# Reshaping a nanobody against a Corynebacterium DUF5318 protein

The target is a DUF5318 domain-containing protein from Corynebacterium.

Target sequence: MVEFQGQISHRFARAKTLAAWRANKVKQDTICDADSLLLAAAKFHGVPASTPCPICNKTNLREVLWVYGDELKRAAGSARSLTEIEQFAAAGLTFTVHRVEVCTNCKWNYLLMTAIAAPSYKSDT

Starting nanobody, numbered sequentially along the chain: DVQLQESGGGLVQAGGSLRLSCAASGSIFSFNSMGWWRQAPGKEREFVARIIGRALPNLADSVKGRFTISIDSAENTLALQMNRLKPEDTAVYYCFAIEGLEYWGQGTQVTVSS

A model of the two together, with the target as the first chain:
Amino acid sequence: MVEFQGQISHRFARAKTLAAWRANKVKQDTICDADSLLLAAAKFHGVPASTPCPICNKTNLREVLWVYGDELKRAAGSARSLTEIEQFAAAGLTFTVHRVEVCTNCKWNYLLMTAIAAPSYKSDT
Amino acid sequence: DVQLQESGGGLVQAGGSLRLSCAASGSIFSFNSMGWWRQAPGKEREFVARIIGRALPNLADSVKGRFTISIDSAENTLALQMNRLKPEDTAVYYCFAIEGLEYWGQGTQVTVSS
Repeated sequence: MVEFQGQISHRFARAKTLAAWRANKVKQDTICDADSLLLAAAKFHGVPASTPCPICNKTNLREVLWVYGDELKRAAGSARSLTEIEQFAAAGLTFTVHRVEVCTNCKWNYLLMTAIAAPSYKSDT
Repeated sequence: DVQLQESGGGLVQAGGSLRLSCAASGSIFSFNSMGWWRQAPGKEREFVARIIGRALPNLADSVKGRFTISIDSAENTLALQMNRLKPEDTAVYYCFAIEGLEYWGQGTQVTVSS
């Protein structure tokens, strides 16, 4: 199966960034800058969240699991389902998973969590 | 207190290449995102590139296909590889990072002669 290691949560920093934006200390164009690749990943490969966009409040956010690492080879740099991530780990691969929220309306995006996905050897016995 | 320091700017002929680096005082992996903005004389700052975490690049349309953004984990630096440089790429290039607040470097000059 899969083991997640070294999880880093960015949720406190997210709250701080949004507070700074509301205070006009962070410009919207520095935080609402999702490009076409990330928007497509959110639309076609993301999962809907129950949370409305904190910037535009016009749509709910979508969450994307983005994978990276040399062992992934051609699969690196792509949006993947949790099932696909479990399959990569079951195949013995170790790689990084980024959980990113995206607003498909105003292009807000934020990295919520990073973790290392690795094989779970205990579940193999 | 986060400090960012750019390097690698200089003078280059059109069609040439430069590689900018940005060193951070803390672990580069603790930032939500890092990137580059540029400012030409008399103009507002212009977005160039951002990388989210380690692997999710965003690039301005004006530099797509010519610039590559990456993280060098061994050196704890953010890099911007700039190829096929044009005179309109002439600017001061600023490294930035976001983790709650925005953090900015002092800038490095890139000059592209025709």

All structures and binding changes here are computed predictions, with no measurement to confirm them.

## CDR3 and CDR2 side chains

The first variant, L101E, replaces a CDR3 leucine that only grazes the target's K16. It scores below the starting design and is set aside. Glutamate might seem a natural partner for lysine, but no reliable binding pose emerges to show such a pairing.

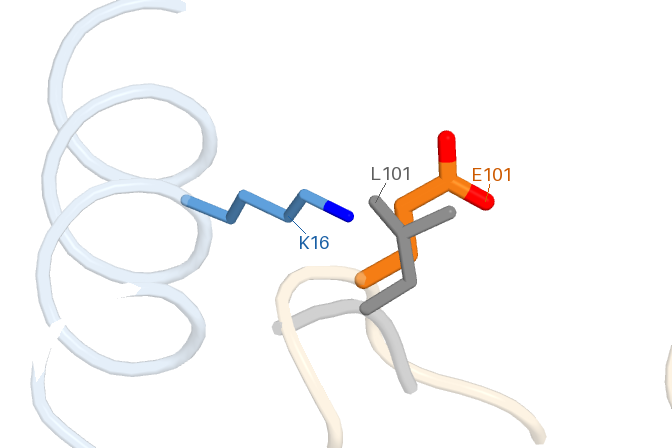
L101E near the target's K16, with the old side chain gray, the new one orange and target residues blue. Here and below, any dashes link polar atoms that lie close in one sampled model; the text follows the consensus of the predictions, so the two can differ.

In CDR2, L56F enlarges a leucine that rests against the target's L38 and W66. It is predicted to be deleterious and is dropped. The pose is uncertain, but a rigid ring may fit this hydrophobic patch poorly with the rest of the loop as it stands.

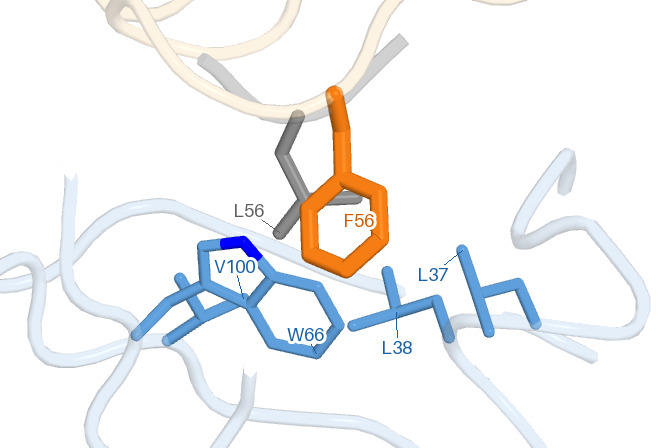
L56F with the target's L37, L38, W66 and V100.

E102Q removes the charge from a CDR3 residue that packs against the target's V26 and hydrogen-bonds to T30. It is predicted to be beneficial and becomes the working design. Glutamine keeps both contacts, although the binder's E99 slips off the target's A13. A neutral amide probably costs less to shield from water than a carboxylate does.

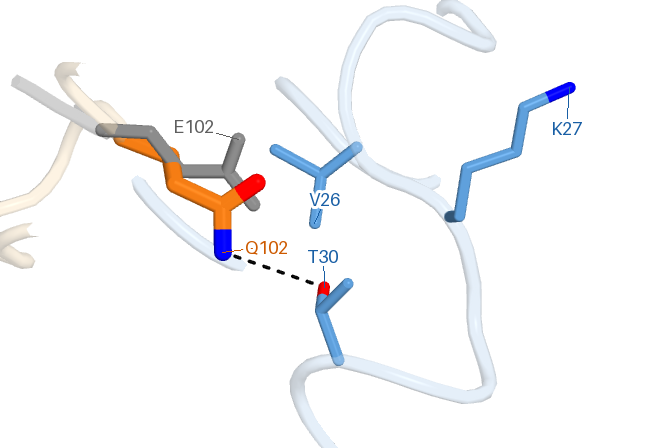
E102Q with the target's V26, K27 and T30.

R50Y/G100K changes both loops. In CDR2, R50 forms a salt bridge with the target's D33 and a hydrogen bond with N109, while G100 in CDR3 bonds to the target's T17 through its backbone. The variant scores far below the working design and has no dependable pose. Tyrosine cannot replace the charge pair, and lysine may crowd the helix carrying T17, so either could be responsible.

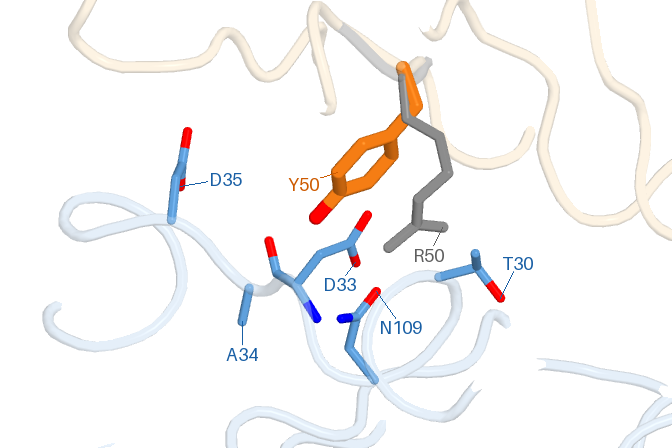
R50Y laid onto the earlier design's pose, with the target's T30, D33, A34, D35 and N109.

I98E puts an acid in place of a CDR3 isoleucine that leans on the target's Y110. It is predicted to be severely damaging, and I98 stays. The pose is unresolved, but burying a charge in a hydrophobic contact is a likely cause.

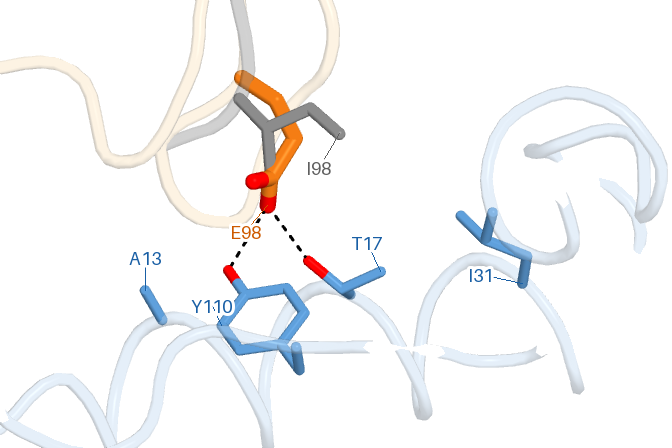
I98E with the target's A13, T17, I31 and Y110.

## The center and rim of the binding face

I52Q alters a CDR2 residue in loose contact with the target's L38, H98, V100, N109 and L111. This variant scores below the working design and is left behind. It cannot be placed reliably, though one possibility is that the amide finds no partners in this version of the loop.

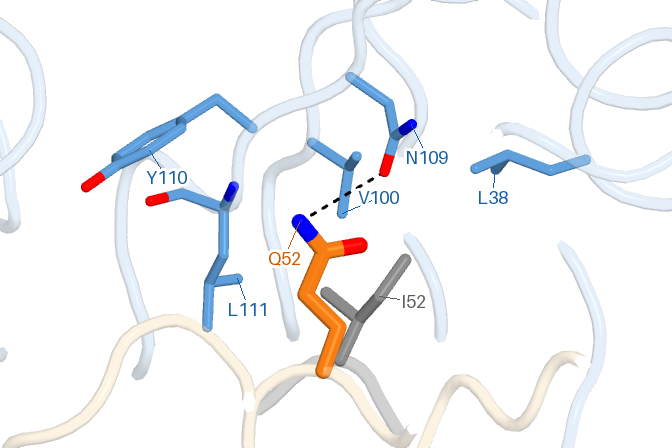
I52Q with the target's L38, V100, N109, Y110 and L111.

L101E returns, now alongside Q102, where the leucine brushes the target's K16 and A20. Again it is predicted to be deleterious, and L101 remains. The glutamate makes no lasting contact with the target. Elsewhere, the binder's I52 and E99 gain packing, but its R54 loses a backbone hydrogen bond to the target's H98, and its R45 approaches the similarly charged K27 of the target. The new charge appears to bring little in return.

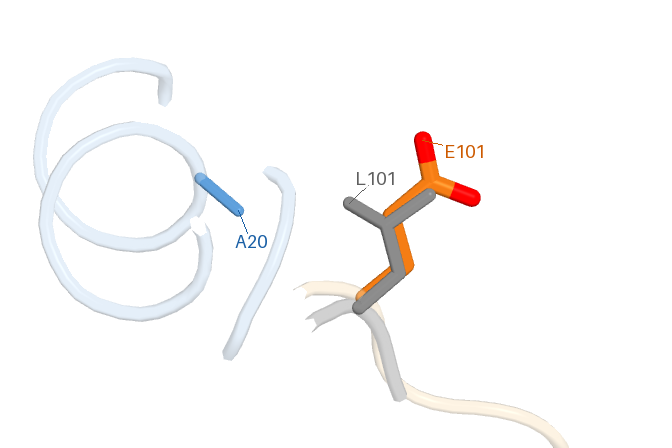
L101E with the target's A20.

S30F/F31Y enlarges two CDR1 residues that only skim the target's H10. The pair is predicted to be strongly deleterious and is discarded. No trustworthy pose results, and such faint starting contacts do not explain the loss.

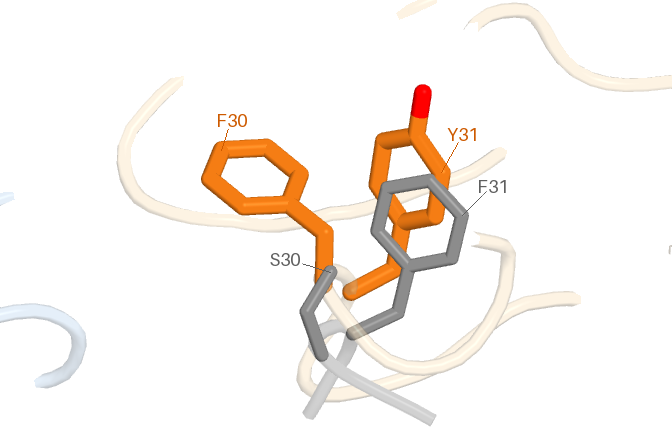
S30F/F31Y, with no target residue close enough to be drawn.

## CDR2 against the target's D33–L38 stretch and strands

N58L replaces an asparagine that hydrogen-bonds to the target's backbone at D33 and D35 and packs against D35. It is predicted to be advantageous and joins the working design. Leucine nestles against the target's D33, D35 and L38. The binder's I52 also settles onto the target's L111, while its R45 nears the target's K27. Better nonpolar packing seems to outweigh the lost hydrogen bonds, even beside acidic residues.

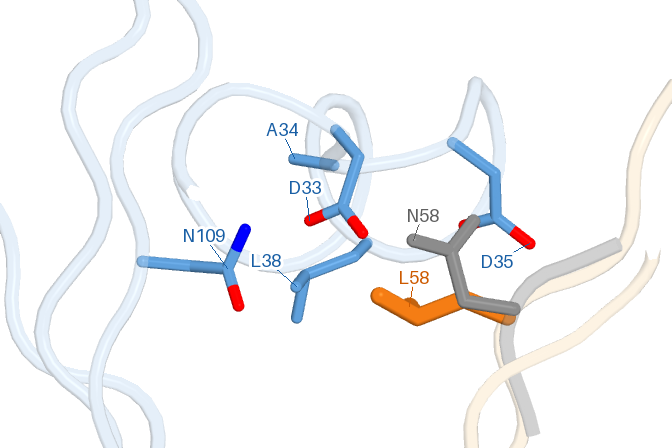
N58L with the target's D33, A34, D35, L38 and N109.

L58Y/G100V enlarges that leucine and adds a branched side chain to the glycine whose backbone bonds to the target's T17. The result scores far below the working design, which is retained. With no clear pose, crowding at either site is plausible.

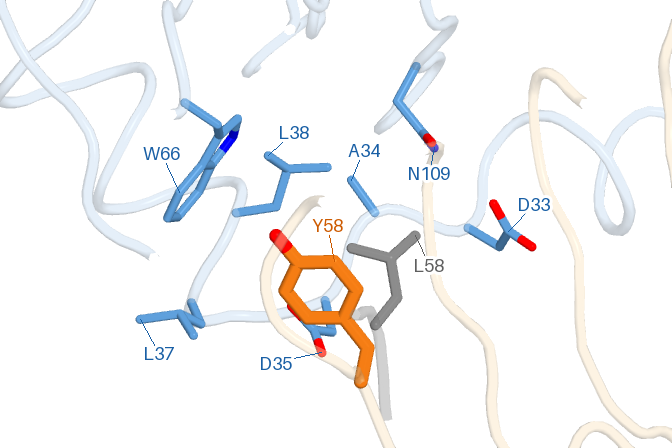
L58Y with the target's D33, A34, D35, L37, L38, W66 and N109.

I52Q/G53N/L56F/L101E changes four residues at once. Beforehand, I52 packs on the target's L111, G53 grazes H98 and L111, and L56 rests on L38 and W66. The binder's L101 has no stable contact. The combination is predicted to be beneficial and becomes the working design.

The nanobody shifts its pose. Q52 hydrogen-bonds to the target's backbone at N109 and L111 and packs on Y110. N53 meets the target's H10 and hydrogen-bonds to Y110, F56 covers L38, V100 and L111, and E101 reaches K25. The binder's N32 leaves the target's Y110 and L111 for A13.

Three of these mutations each scored below the working design when tried alone, so the new pose may supply partners they lacked. G53N is the only newcomer, but it is never tested alone, and L58 was also absent from those earlier variants. No single mutation can take the credit.

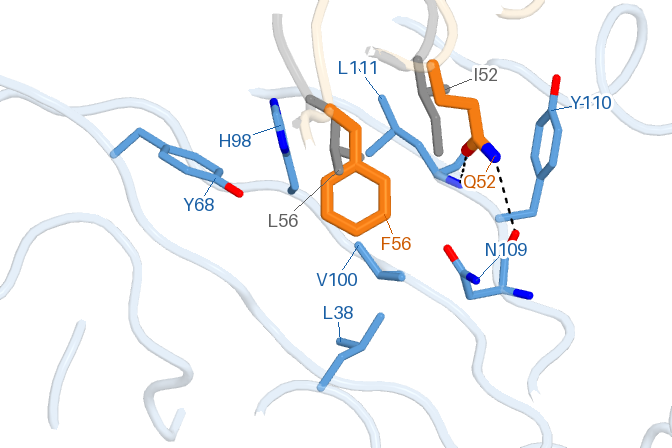
L56F and I52Q, with the old binder laid onto the new pose, beside the target's L38, Y68, H98, V100, N109, Y110 and L111.

## Polar contacts across the loops

N32L/Q52F/N53W/Q102N alters N32, which packs on the target's A13, along with the amides at 52 and 53 that bond to its N109–L111 strand. It also shortens Q102, which now packs on the target's V26 and T30 and hydrogen-bonds to T30 and the backbone of K25 and K27. The set is predicted to be highly damaging and is dropped. Its pose is undetermined. The aromatic rings probably cannot reproduce the amides' bonds, and asparagine at 102 may fall short of its partners.

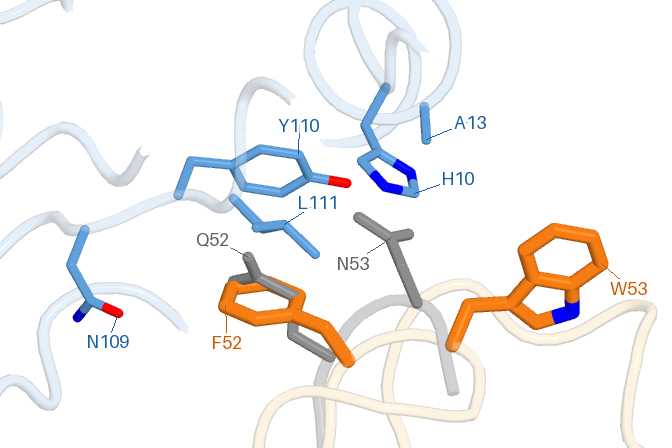
N53W and Q52F laid onto the earlier design's pose, with the target's H10, A13, N109, Y110 and L111.

R50Y/F56Y/L59Q/G100N changes the arginine paired with the target's D33 and the phenylalanine lying on L38, V100 and L111. The other two residues make only glancing contacts, L59 with the target's D35 and G100 with K16, A20 and K25. This variant scores far below the working design, lacks a credible pose and is not kept. Losing the salt bridge is a suspect, but both R50Y variants also replace G100, so the effects cannot be separated.

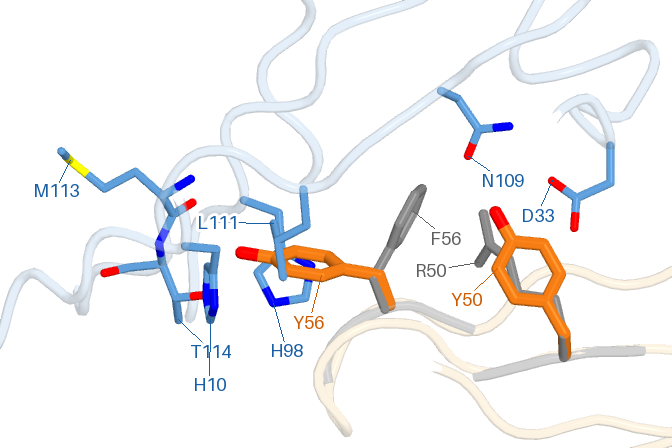
F56Y and R50Y laid onto the earlier design's pose, with the target's H10, D33, H98, N109, L111, M113 and T114.

## CDR1 and the CDR3 edge

F29L trims a CDR1 residue with no persistent target contact. It is predicted to be neutral, and the working design keeps F29. Leucine also stays clear of the target, which likely explains the indifference.

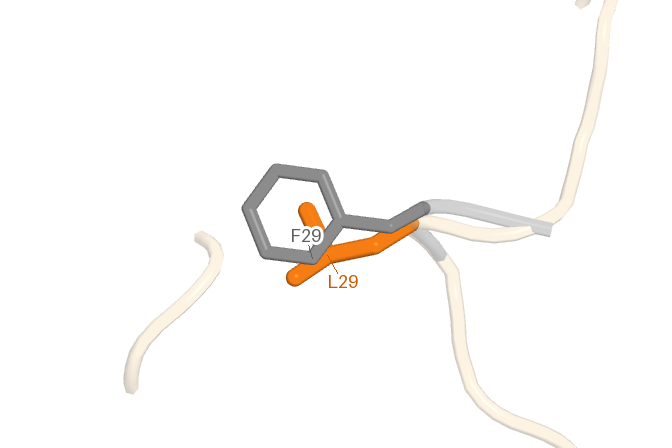
F29L, with no target residue close enough to be drawn.

F29L/E99D combines that mutation with shortening a CDR3 glutamate that grazes the target's K16. It scores above the working design, and both mutations are carried forward. L29 still makes no steady contact and D99 still only brushes K16, while the binder's E101 loses its packing on the target's K25. Since F29L alone was neutral, E99D is the likelier contributor, though the contacts do not show why.

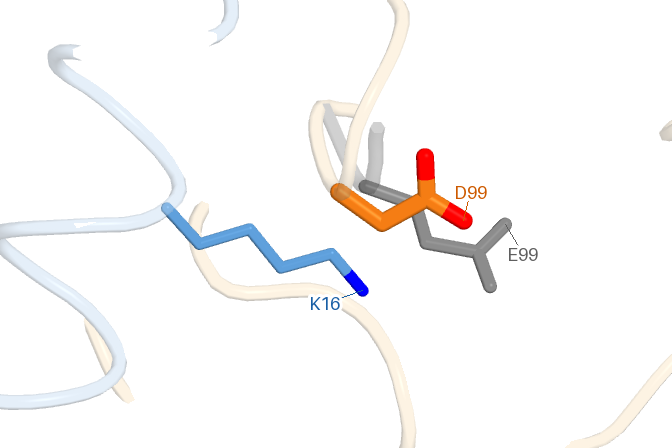
E99D with the target's K16.

M34V/N53G/E101V/Q102E changes M34, which has no regular target contact, and three interface residues. N53 packs on the target's H10 and Y110 and bonds to Y110, E101 now forms a salt bridge with K25, and Q102 grips K25–K27 and T30. The variant is predicted to be strongly deleterious and is set aside.

V34 stays out of contact, G53 only skims the target's H10 and L111, and V101 touches K25 without a charge pair. E102 keeps the glutamine's contacts but restores the charge. The binder's Q52 also loses its bond to the target's N109, and its R50 and W104 lose packing. New bonds from the binder's N32 and D99 to the target's T17 and K16 apparently fail to compensate.

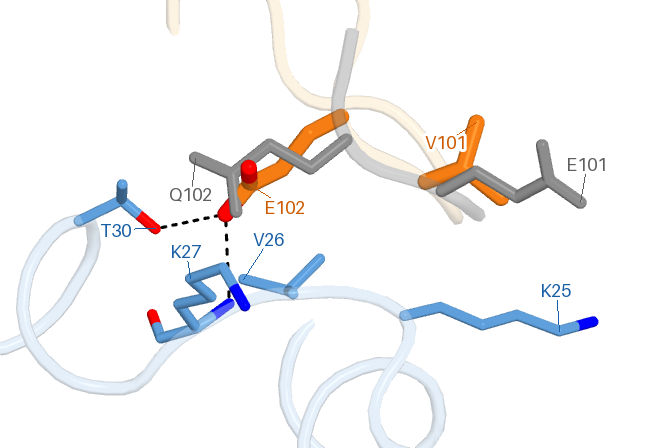
Q102E and E101V with the target's K25, V26, K27 and T30.

## The resulting complex

The best design carries F29L/I52Q/G53N/L56F/N58L/E99D/L101E/E102Q. It scores far above the starting nanobody, and its interface is predicted with confidence.

Final sequence: DVQLQESGGGLVQAGGSLRLSCAASGSILSFNSMGWWRQAPGKEREFVARIQNRAFPLLADSVKGRFTISIDSAENTLALQMNRLKPEDTAVYYCFAIDGEQYWGQGTQVTVSS

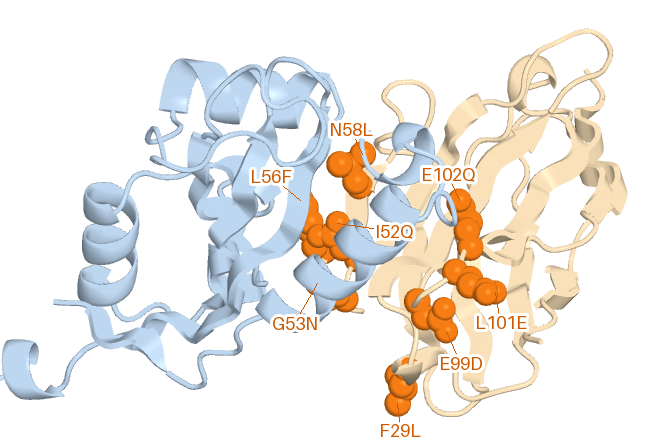
The whole final complex, with the target pale blue, the binder pale orange and side chains that differ from the start as orange spheres.

## What this target wants from a binder

The predictions favor a CDR2 that mixes polar anchors with hydrophobic cover. The binder's R50 pairs with the target's D33, amides at 52 and 53 hydrogen-bond to its N109–L111 strand, F56 covers its V100 and L111, and L58 lies along its D33–D35. Q52, N53, F56 and E101 are favored as a group in the shifted pose.

In CDR3, the predictions favor hydrophobic I98 and neutral Q102 against the target's V26, with E101 paired to its K25 and a short acid at 99. The framework adds W37 and W104 against the target's T30, and K64 opposite its D35.

The predictions argue against an acid at binder positions 98 or 102, and against adding Q52, F56 or E101 singly to the original pose. Variants that replace R50 or G100, or put new aromatic side chains at 30, 31, 52, 53 or 58, all score far lower, although each carries several mutations that may share the blame.